# A two-helix minibinder against the thioesterase YigI

YigI is a thioesterase that cleaves medium- and long-chain acyl-CoA molecules. The site considered here combines a hydrophobic surface of beta strands, bordered by polar side chains, with a loop rich in lysine and arginine.

Target sequence: MAPSQAQLDPAARVQESFARQSIMTLLGAALDVVEPGRVDIVLPYRADLCQQNGFLHAGISTTIADSAGGYAAYTLFAPGEDVLTSEFKMNFLAPAKGSRYVASGRVVKPGKRLSVCQVEVHAYDGEQATLCVIGLLTAVRVTPR

The starting binder has 67 residues and presents two helices to this site.

Starting sequence: MEKEEREIRRILRKHAAAVQRFMEAVLGYSPDDPAYPREMRKLLREMDRLDDELDRVLERIEELLAQ

The first helix lies across the strands, near target residues Glu87, Lys89, Val116 and Leu136. The second runs along the target's basic stretch from Lys109 to Leu114, offering it several acidic side chains.

All structures and outcomes here are computed predictions, untested by experiment. Each design is built from and compared with the template, meaning the best design so far.

## The hydrophobic strand surface

The first design changes binder Val19 to Tyr, and predicted binding is much weaker. Valine rests against target Val116 and Leu136, whereas the tyrosine version has no reliable placement on the target. A large ring with a polar tip probably cannot fit where the compact valine sits.

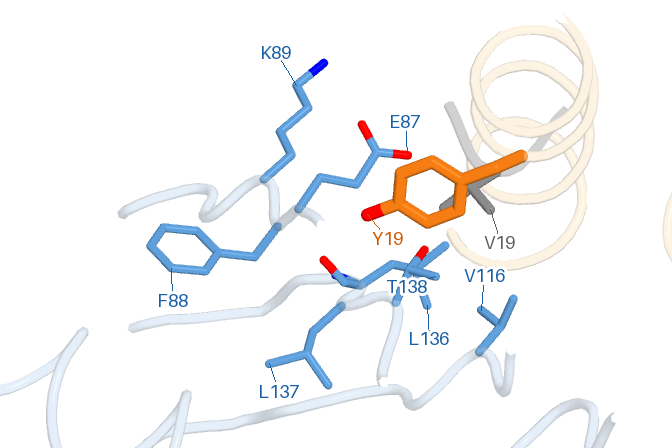
Val19 to Tyr near target Val116 and Leu136, with the old side chain gray, the new one orange and target residues blue, as in all the close-ups. The close-ups each come from a single predicted structure, whose polar contacts are dashed; the text counts only contacts that most of the models share.

## The second helix and the basic loop

With binder Asp51 changed to Glu, the modelled interface deteriorates sharply. Aspartate sits against target Gly111 and Lys112 and hydrogen bonds to the backbone of Lys112, Arg113 and Leu114. Glutamate leaves the binding geometry uncertain. The charge is the same, so the likely problem is reach: an extra methylene makes the carboxylate harder to seat against the loop.

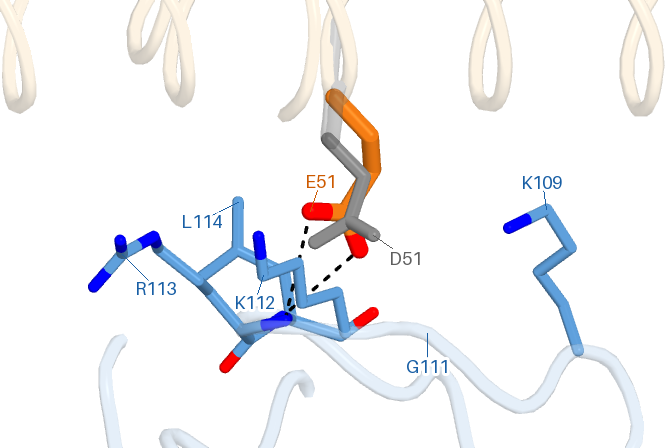
Asp51 to Glu beside the target segment from Gly111 to Leu114.

The next design combines Asp48 to Asn, Asp55 to Glu and Glu62 to Leu, and predicted binding is essentially unchanged. Asn48 still touches target Lys109 but gives up the salt bridge, Glu55 preserves the one to target Arg113, and Leu62 loses hold of that arginine. The charge pairs at binder positions 48 and 62 seem dispensable, though the substitutions could offset one another. The starting design remains the template.

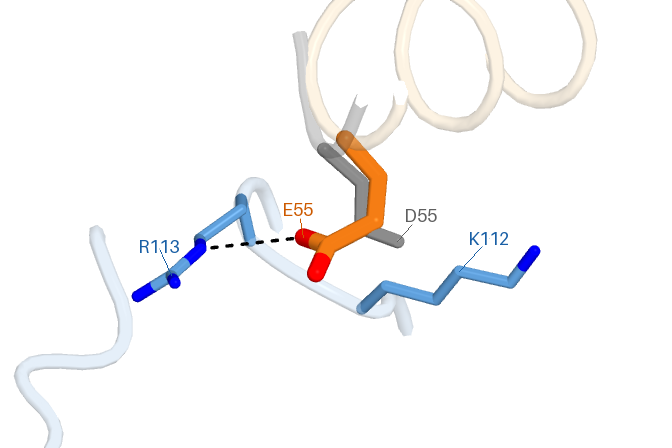
Asp55 to Glu beside target Lys112 and Arg113.

Changing binder Leu58 to Tyr makes predicted binding weaker. Both side chains lie against target Arg113. Aromatic rings often pair well with arginine, and the contacts do not explain why this one fares worse.

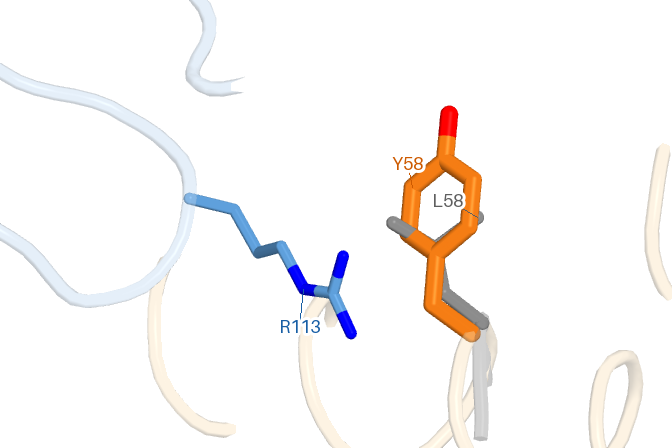
Leu58 to Tyr next to target Arg113.

When binder Met47 becomes Tyr, the modelled interface deteriorates badly. Methionine leans on target Lys109, while the tyrosine design finds no convincing way to dock. A flexible chain can follow the hydrocarbon stem of a lysine, which a broad, rigid ring may be unable to do here.

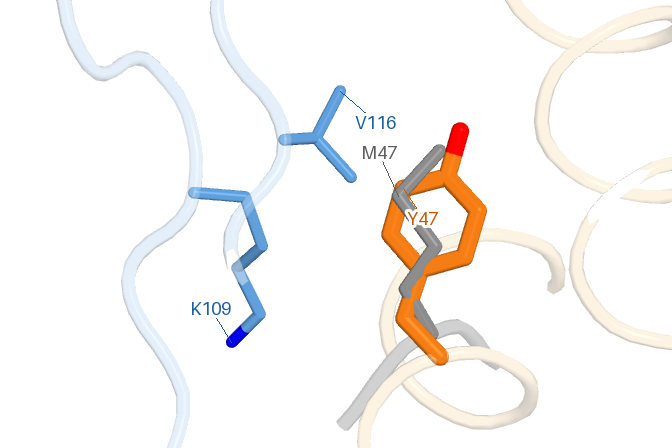
Met47 to Tyr near target Lys109 and Val116.

## The first helix across the strands

Met23 to Ile, Val26 to Ser and Leu58 to Tyr together give weaker predicted binding. Methionine reaches target Gly135 and Leu136, but the shorter isoleucine keeps only Leu136. Neither residue at binder position 26 makes a lasting contact, and binder Val19 loses target Val116. Tyr58 now touches target Val140 and Val142 as well as Arg113, but it is already unfavorable alone, so the other substitutions cannot be judged separately.

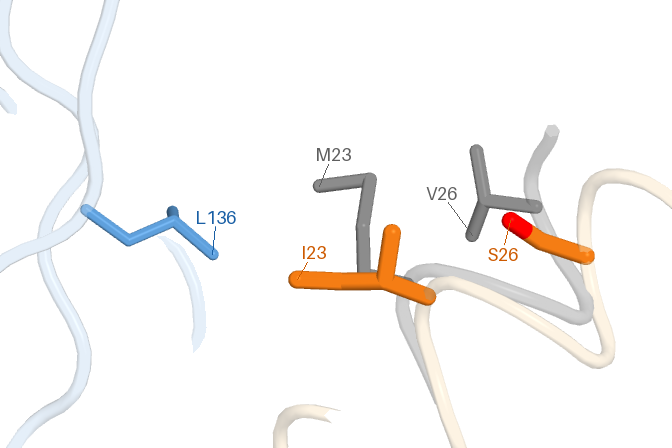
Met23 to Ile and Val26 to Ser near target Leu136, with the old binder superimposed on the new pose.

Binder Phe22 to Tyr makes predicted binding much stronger. The ring stays against target Leu136 while its neighbors adjust: binder Met23 reaches target Ile134 and binder Asp51 meets target Leu114, although binder Leu12 and Ala16 loosen their contacts. The added hydroxyl may suit the border between hydrophobic surface and solvent, but no new hydrogen bond appears to explain the gain. This design becomes the template.

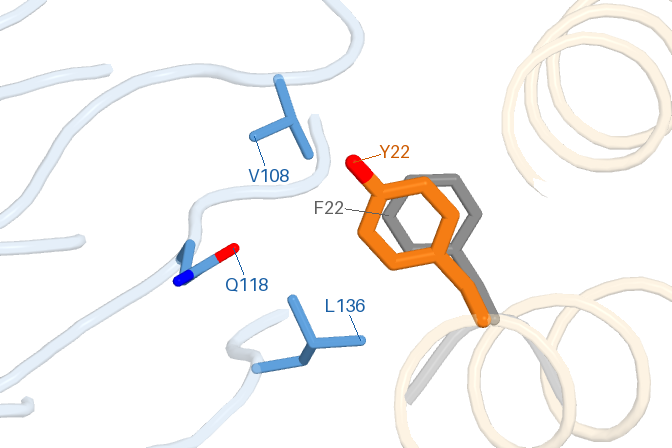
Phe22 to Tyr among target Val108, Gln118 and Leu136.

Replacing binder His15 with Gly causes the modelled interface to deteriorate severely. Histidine covers target Leu114, and glycine has no side chain to do so. Binder Val19 also trades target Val116 for Glu87, suggesting that the helix shifts. Lost packing and glycine's tendency to destabilize helices may both contribute.

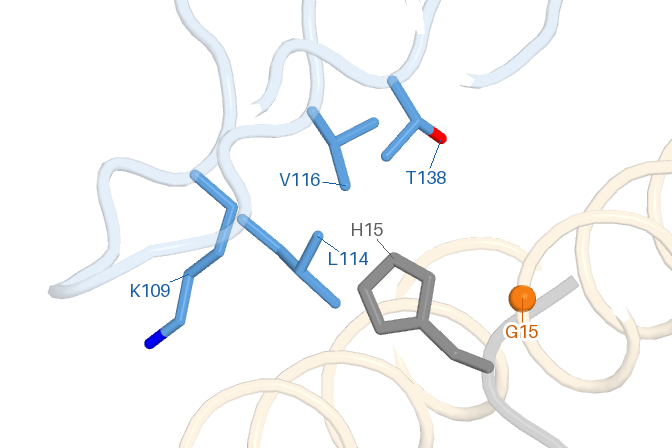
His15 to Gly near target Leu114, Val116 and Thr138.

Predicted binding is also far weaker for the combination of His15 to Val, Val19 to Ala and Leu54 to Gln. In the template, binder His15 and Leu54 flank target Leu114, and binder Val19 meets target Val116 and Leu136. The new design has no dependable pose. Shrinking two side chains and making the third polar plausibly strips too much cover from this hydrophobic patch, though their shares are unknown.

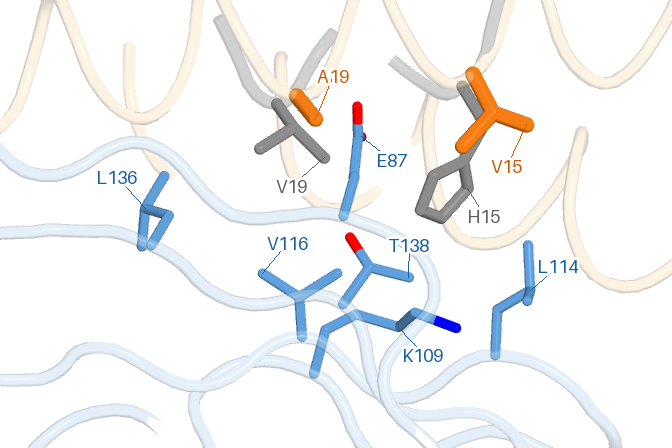
His15 to Val and Val19 to Ala near target Leu114, Val116 and Leu136, with the variant overlaid on the template's pose.

## The edges of the strand surface

For binder Leu44 to Ser, predicted binding is weaker. Leucine nestles against target Val108 and Lys109. Serine forms a hydrogen bond to Lys109 but leaves Val108, and binder Asp48 loses its contact with the lysine. An exposed hydrogen bond competes with water and probably cannot repay the lost hydrophobic contact.

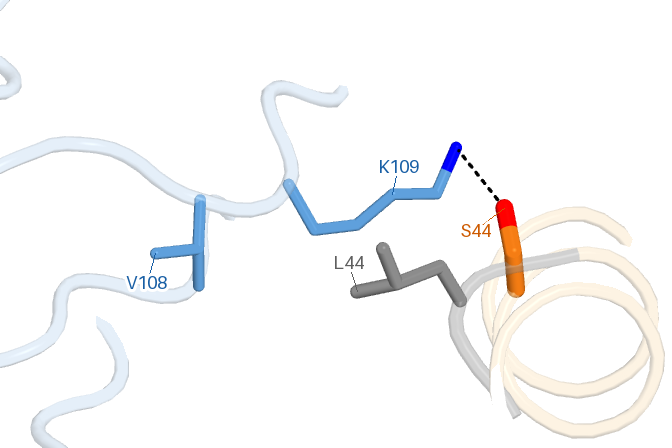
Leu44 to Ser beside target Val108 and Lys109.

With Ala16 to Ser, Met23 to Gln and Val26 to Leu, the modelled interface improves. Alanine only grazes target Glu87, whereas serine hydrogen bonds to it. Gln23 gives up methionine's contacts with target Ile134 and Gly135, keeps Leu136, and lies along target Lys89, hydrogen bonding to its backbone. Binder position 26 moves from target Ile134 to Gln118.

Neutral polar groups seem well matched to this polar border, although no single substitution can take the credit. All three join Tyr22 in the new template.

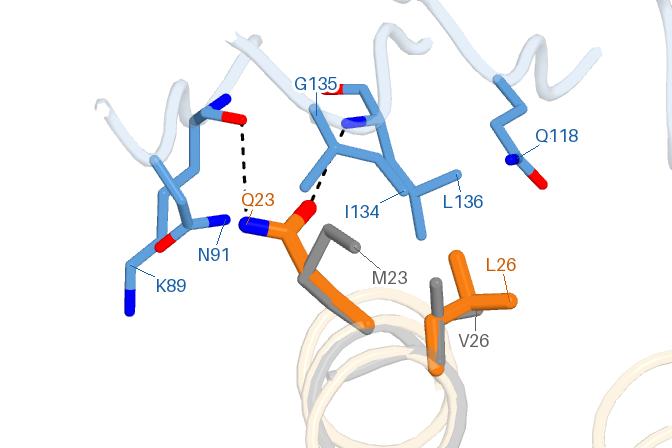
Met23 to Gln and Val26 to Leu near target Lys89, Gln118, Ile134 and Leu136.

## The loop from Lys109 to Leu114

Leu44 to Phe, Asp51 to Glu and Glu62 to Asp come next, and predicted binding is much weaker. Phe44 keeps target Lys109 but loses Val108, and the shorter Asp62 no longer pairs with target Arg113. Glu51 retains the hydrogen bonds to the loop's backbone but lacks the salt bridge to Lys109 that Asp51 makes in this template. Binder Leu54 also leaves target Leu114. Given its earlier result alone, Glu51 is the main suspect, perhaps fitting the loop only at its neighbors' expense.

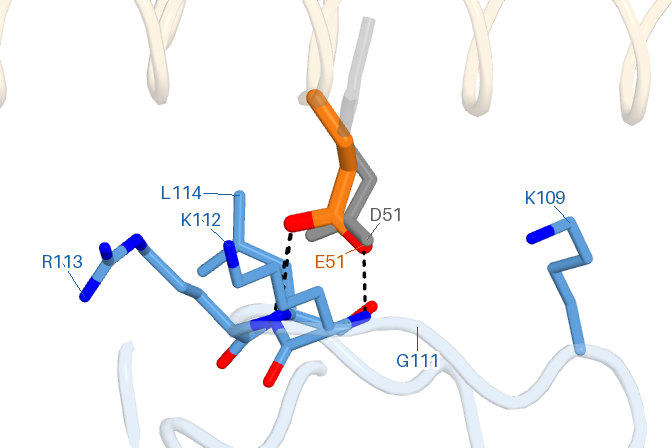
Asp51 to Glu with target Lys109 and the segment from Gly111 to Leu114.

The modelled interface deteriorates greatly with Leu12 to Asp, Asp51 to Gln and Leu54 to Ile, and no trustworthy complex emerges. In the template, binder Leu12 only brushes target Leu114, while binder Leu54 rests on target Arg113 and Leu114. Glutamine is longer than Asp51 and uncharged, a likely mismatch for the loop. A new charge at position 12 and altered branching at 54 could add to the cost.

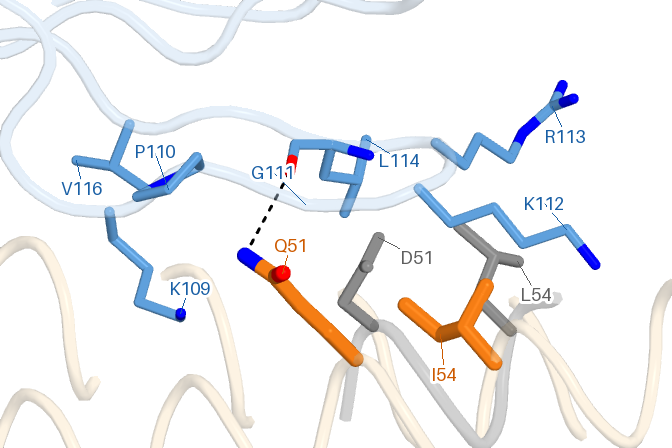
Asp51 to Gln and Leu54 to Ile along target residues Lys109 to Leu114.

Combining Leu12 to Val, Asp51 to Thr and Glu62 to Tyr leaves predicted binding far weaker, again without a well-defined pose. Valine shortens a side chain already marginal to the interface, and tyrosine cannot replace Glu62's salt bridge to target Arg113. An earlier design tolerates losing that bridge, so suspicion falls on Thr51: short, but without a carboxylate to accept hydrogen bonds from the target backbone.

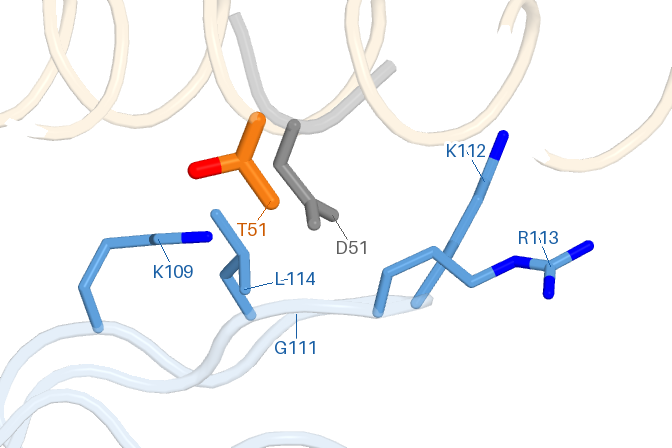
Asp51 to Thr near target Lys109, Lys112, Arg113 and Leu114, with the variant overlaid on the template's pose.

## Around the turn between the helices

Binder Arg41 to Ala leaves predicted binding about the same. Neither side chain, early in the second helix, touches the target consistently, which probably explains the indifference. The template keeps its arginine.

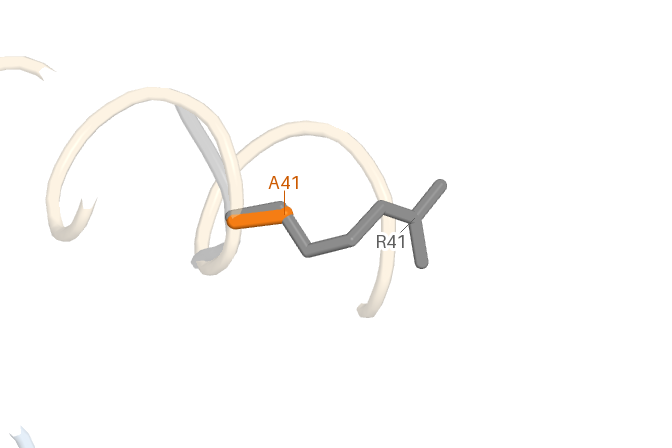
Arg41 to Ala, with no target residue close enough to draw.

The modelled interface holds steady when binder Asp32 becomes Gly. This position lies in the connecting loop and has no persistent target contact with either residue. Binder Asp51 loses its touch on target Leu114, at no apparent cost, and the template stays as it is.

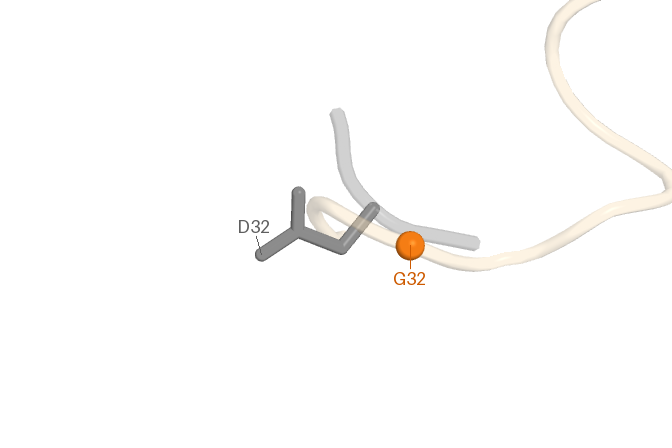
Asp32 to Gly in the binder's loop, with no target residue in drawing range.

## Where both helices meet the strands

Tyr22 to Phe, Gln23 to Asp and Leu44 to Phe result in weaker predicted binding. Phe22 keeps target Val108 and Leu136 and adds Val116, which binder Val19 loses. Asp23 forms a salt bridge with target Lys89 and a hydrogen bond to Asn91, but gives up glutamine's backbone hydrogen bond and its contact with Leu136. Phe44 again misses Val108. Undoing the favorable Tyr22 substitution may account for the decline, so the new salt bridge cannot be judged alone.

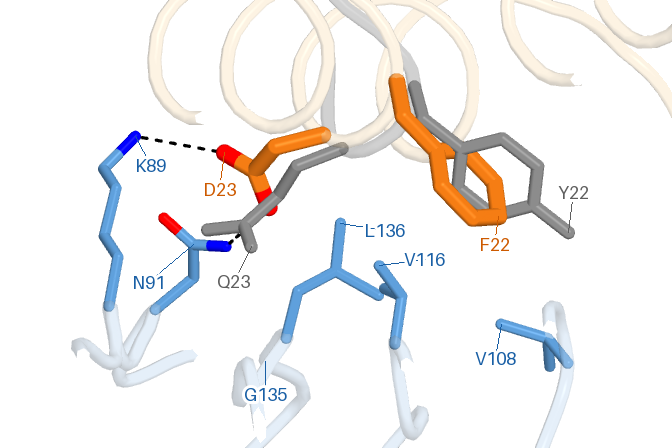
Gln23 to Asp and Tyr22 to Phe among target Lys89, Asn91, Val108, Val116 and Leu136.

With Leu12 to Ala, Leu27 to Ala and Met47 to Phe, the modelled interface deteriorates dramatically. The alanines lose Leu12's faint contact with target Leu114 and Leu27's contact with target Asn91. Phe47 touches target Lys109 and Val116, as methionine does, but binder Asp51 loses its salt bridge to Lys109 and its contact with Leu114. As with Tyr47, a ring may crowd this region, though the trimmed leucines could also matter.

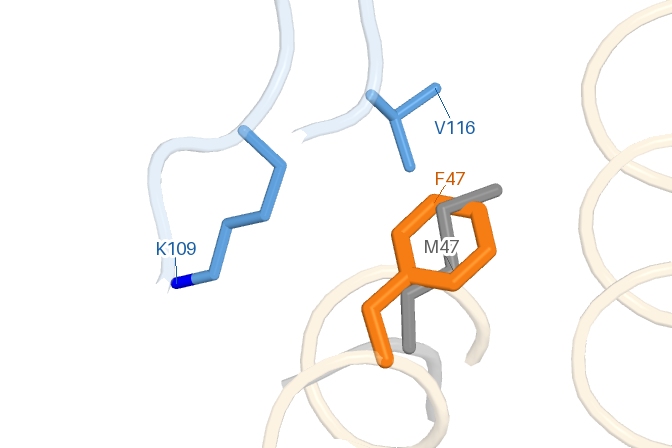
Met47 to Phe beside target Lys109 and Val116.

## The whole interface

The best design overall carries Ala16 to Ser, Phe22 to Tyr, Met23 to Gln and Val26 to Leu, all in the first helix. Its predicted binding is much stronger than the starting design's, and its interface is modelled with confidence.

Final sequence: MEKEEREIRRILRKHSAAVQRYQEALLGYSPDDPAYPREMRKLLREMDRLDDELDRVLERIEELLAQ

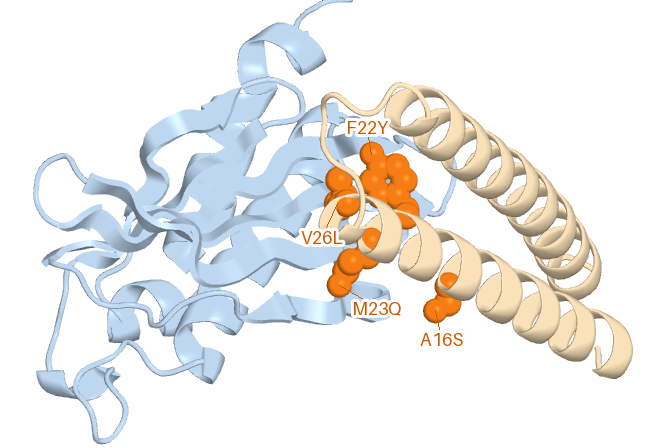
The final complex, with the target pale blue, the binder pale orange and side chains that differ from the start as orange spheres.

At the target's basic loop, the predictions favor aspartate at binder position 51, short and charged enough to engage both the backbone and Lys109. Every design replacing it fares far worse. The outer acids look more adaptable, with Asn48, Glu55 and Leu62 tolerated together.

On the hydrophobic surface, the predictions favor closely fitted side chains: binder His15 and Leu54 around target Leu114, compact Val19 on Val116 and Leu136, Leu44 on Val108, and flexible Met47 along Lys109. Tyrosine at binder position 22 gives the clearest single gain. Toward the polar border, binder Ser16, Gln23 and Leu26 are favored as a set, meeting target Glu87, Lys89 and Gln118.

The predictions argue against tyrosine at binder positions 19, 47 and 58, against removing the side chain at 15, and against trading the hydrophobic contact at 44 for a small polar group. Positions 32 and 41, away from the target, each accept a smaller residue with little computed effect.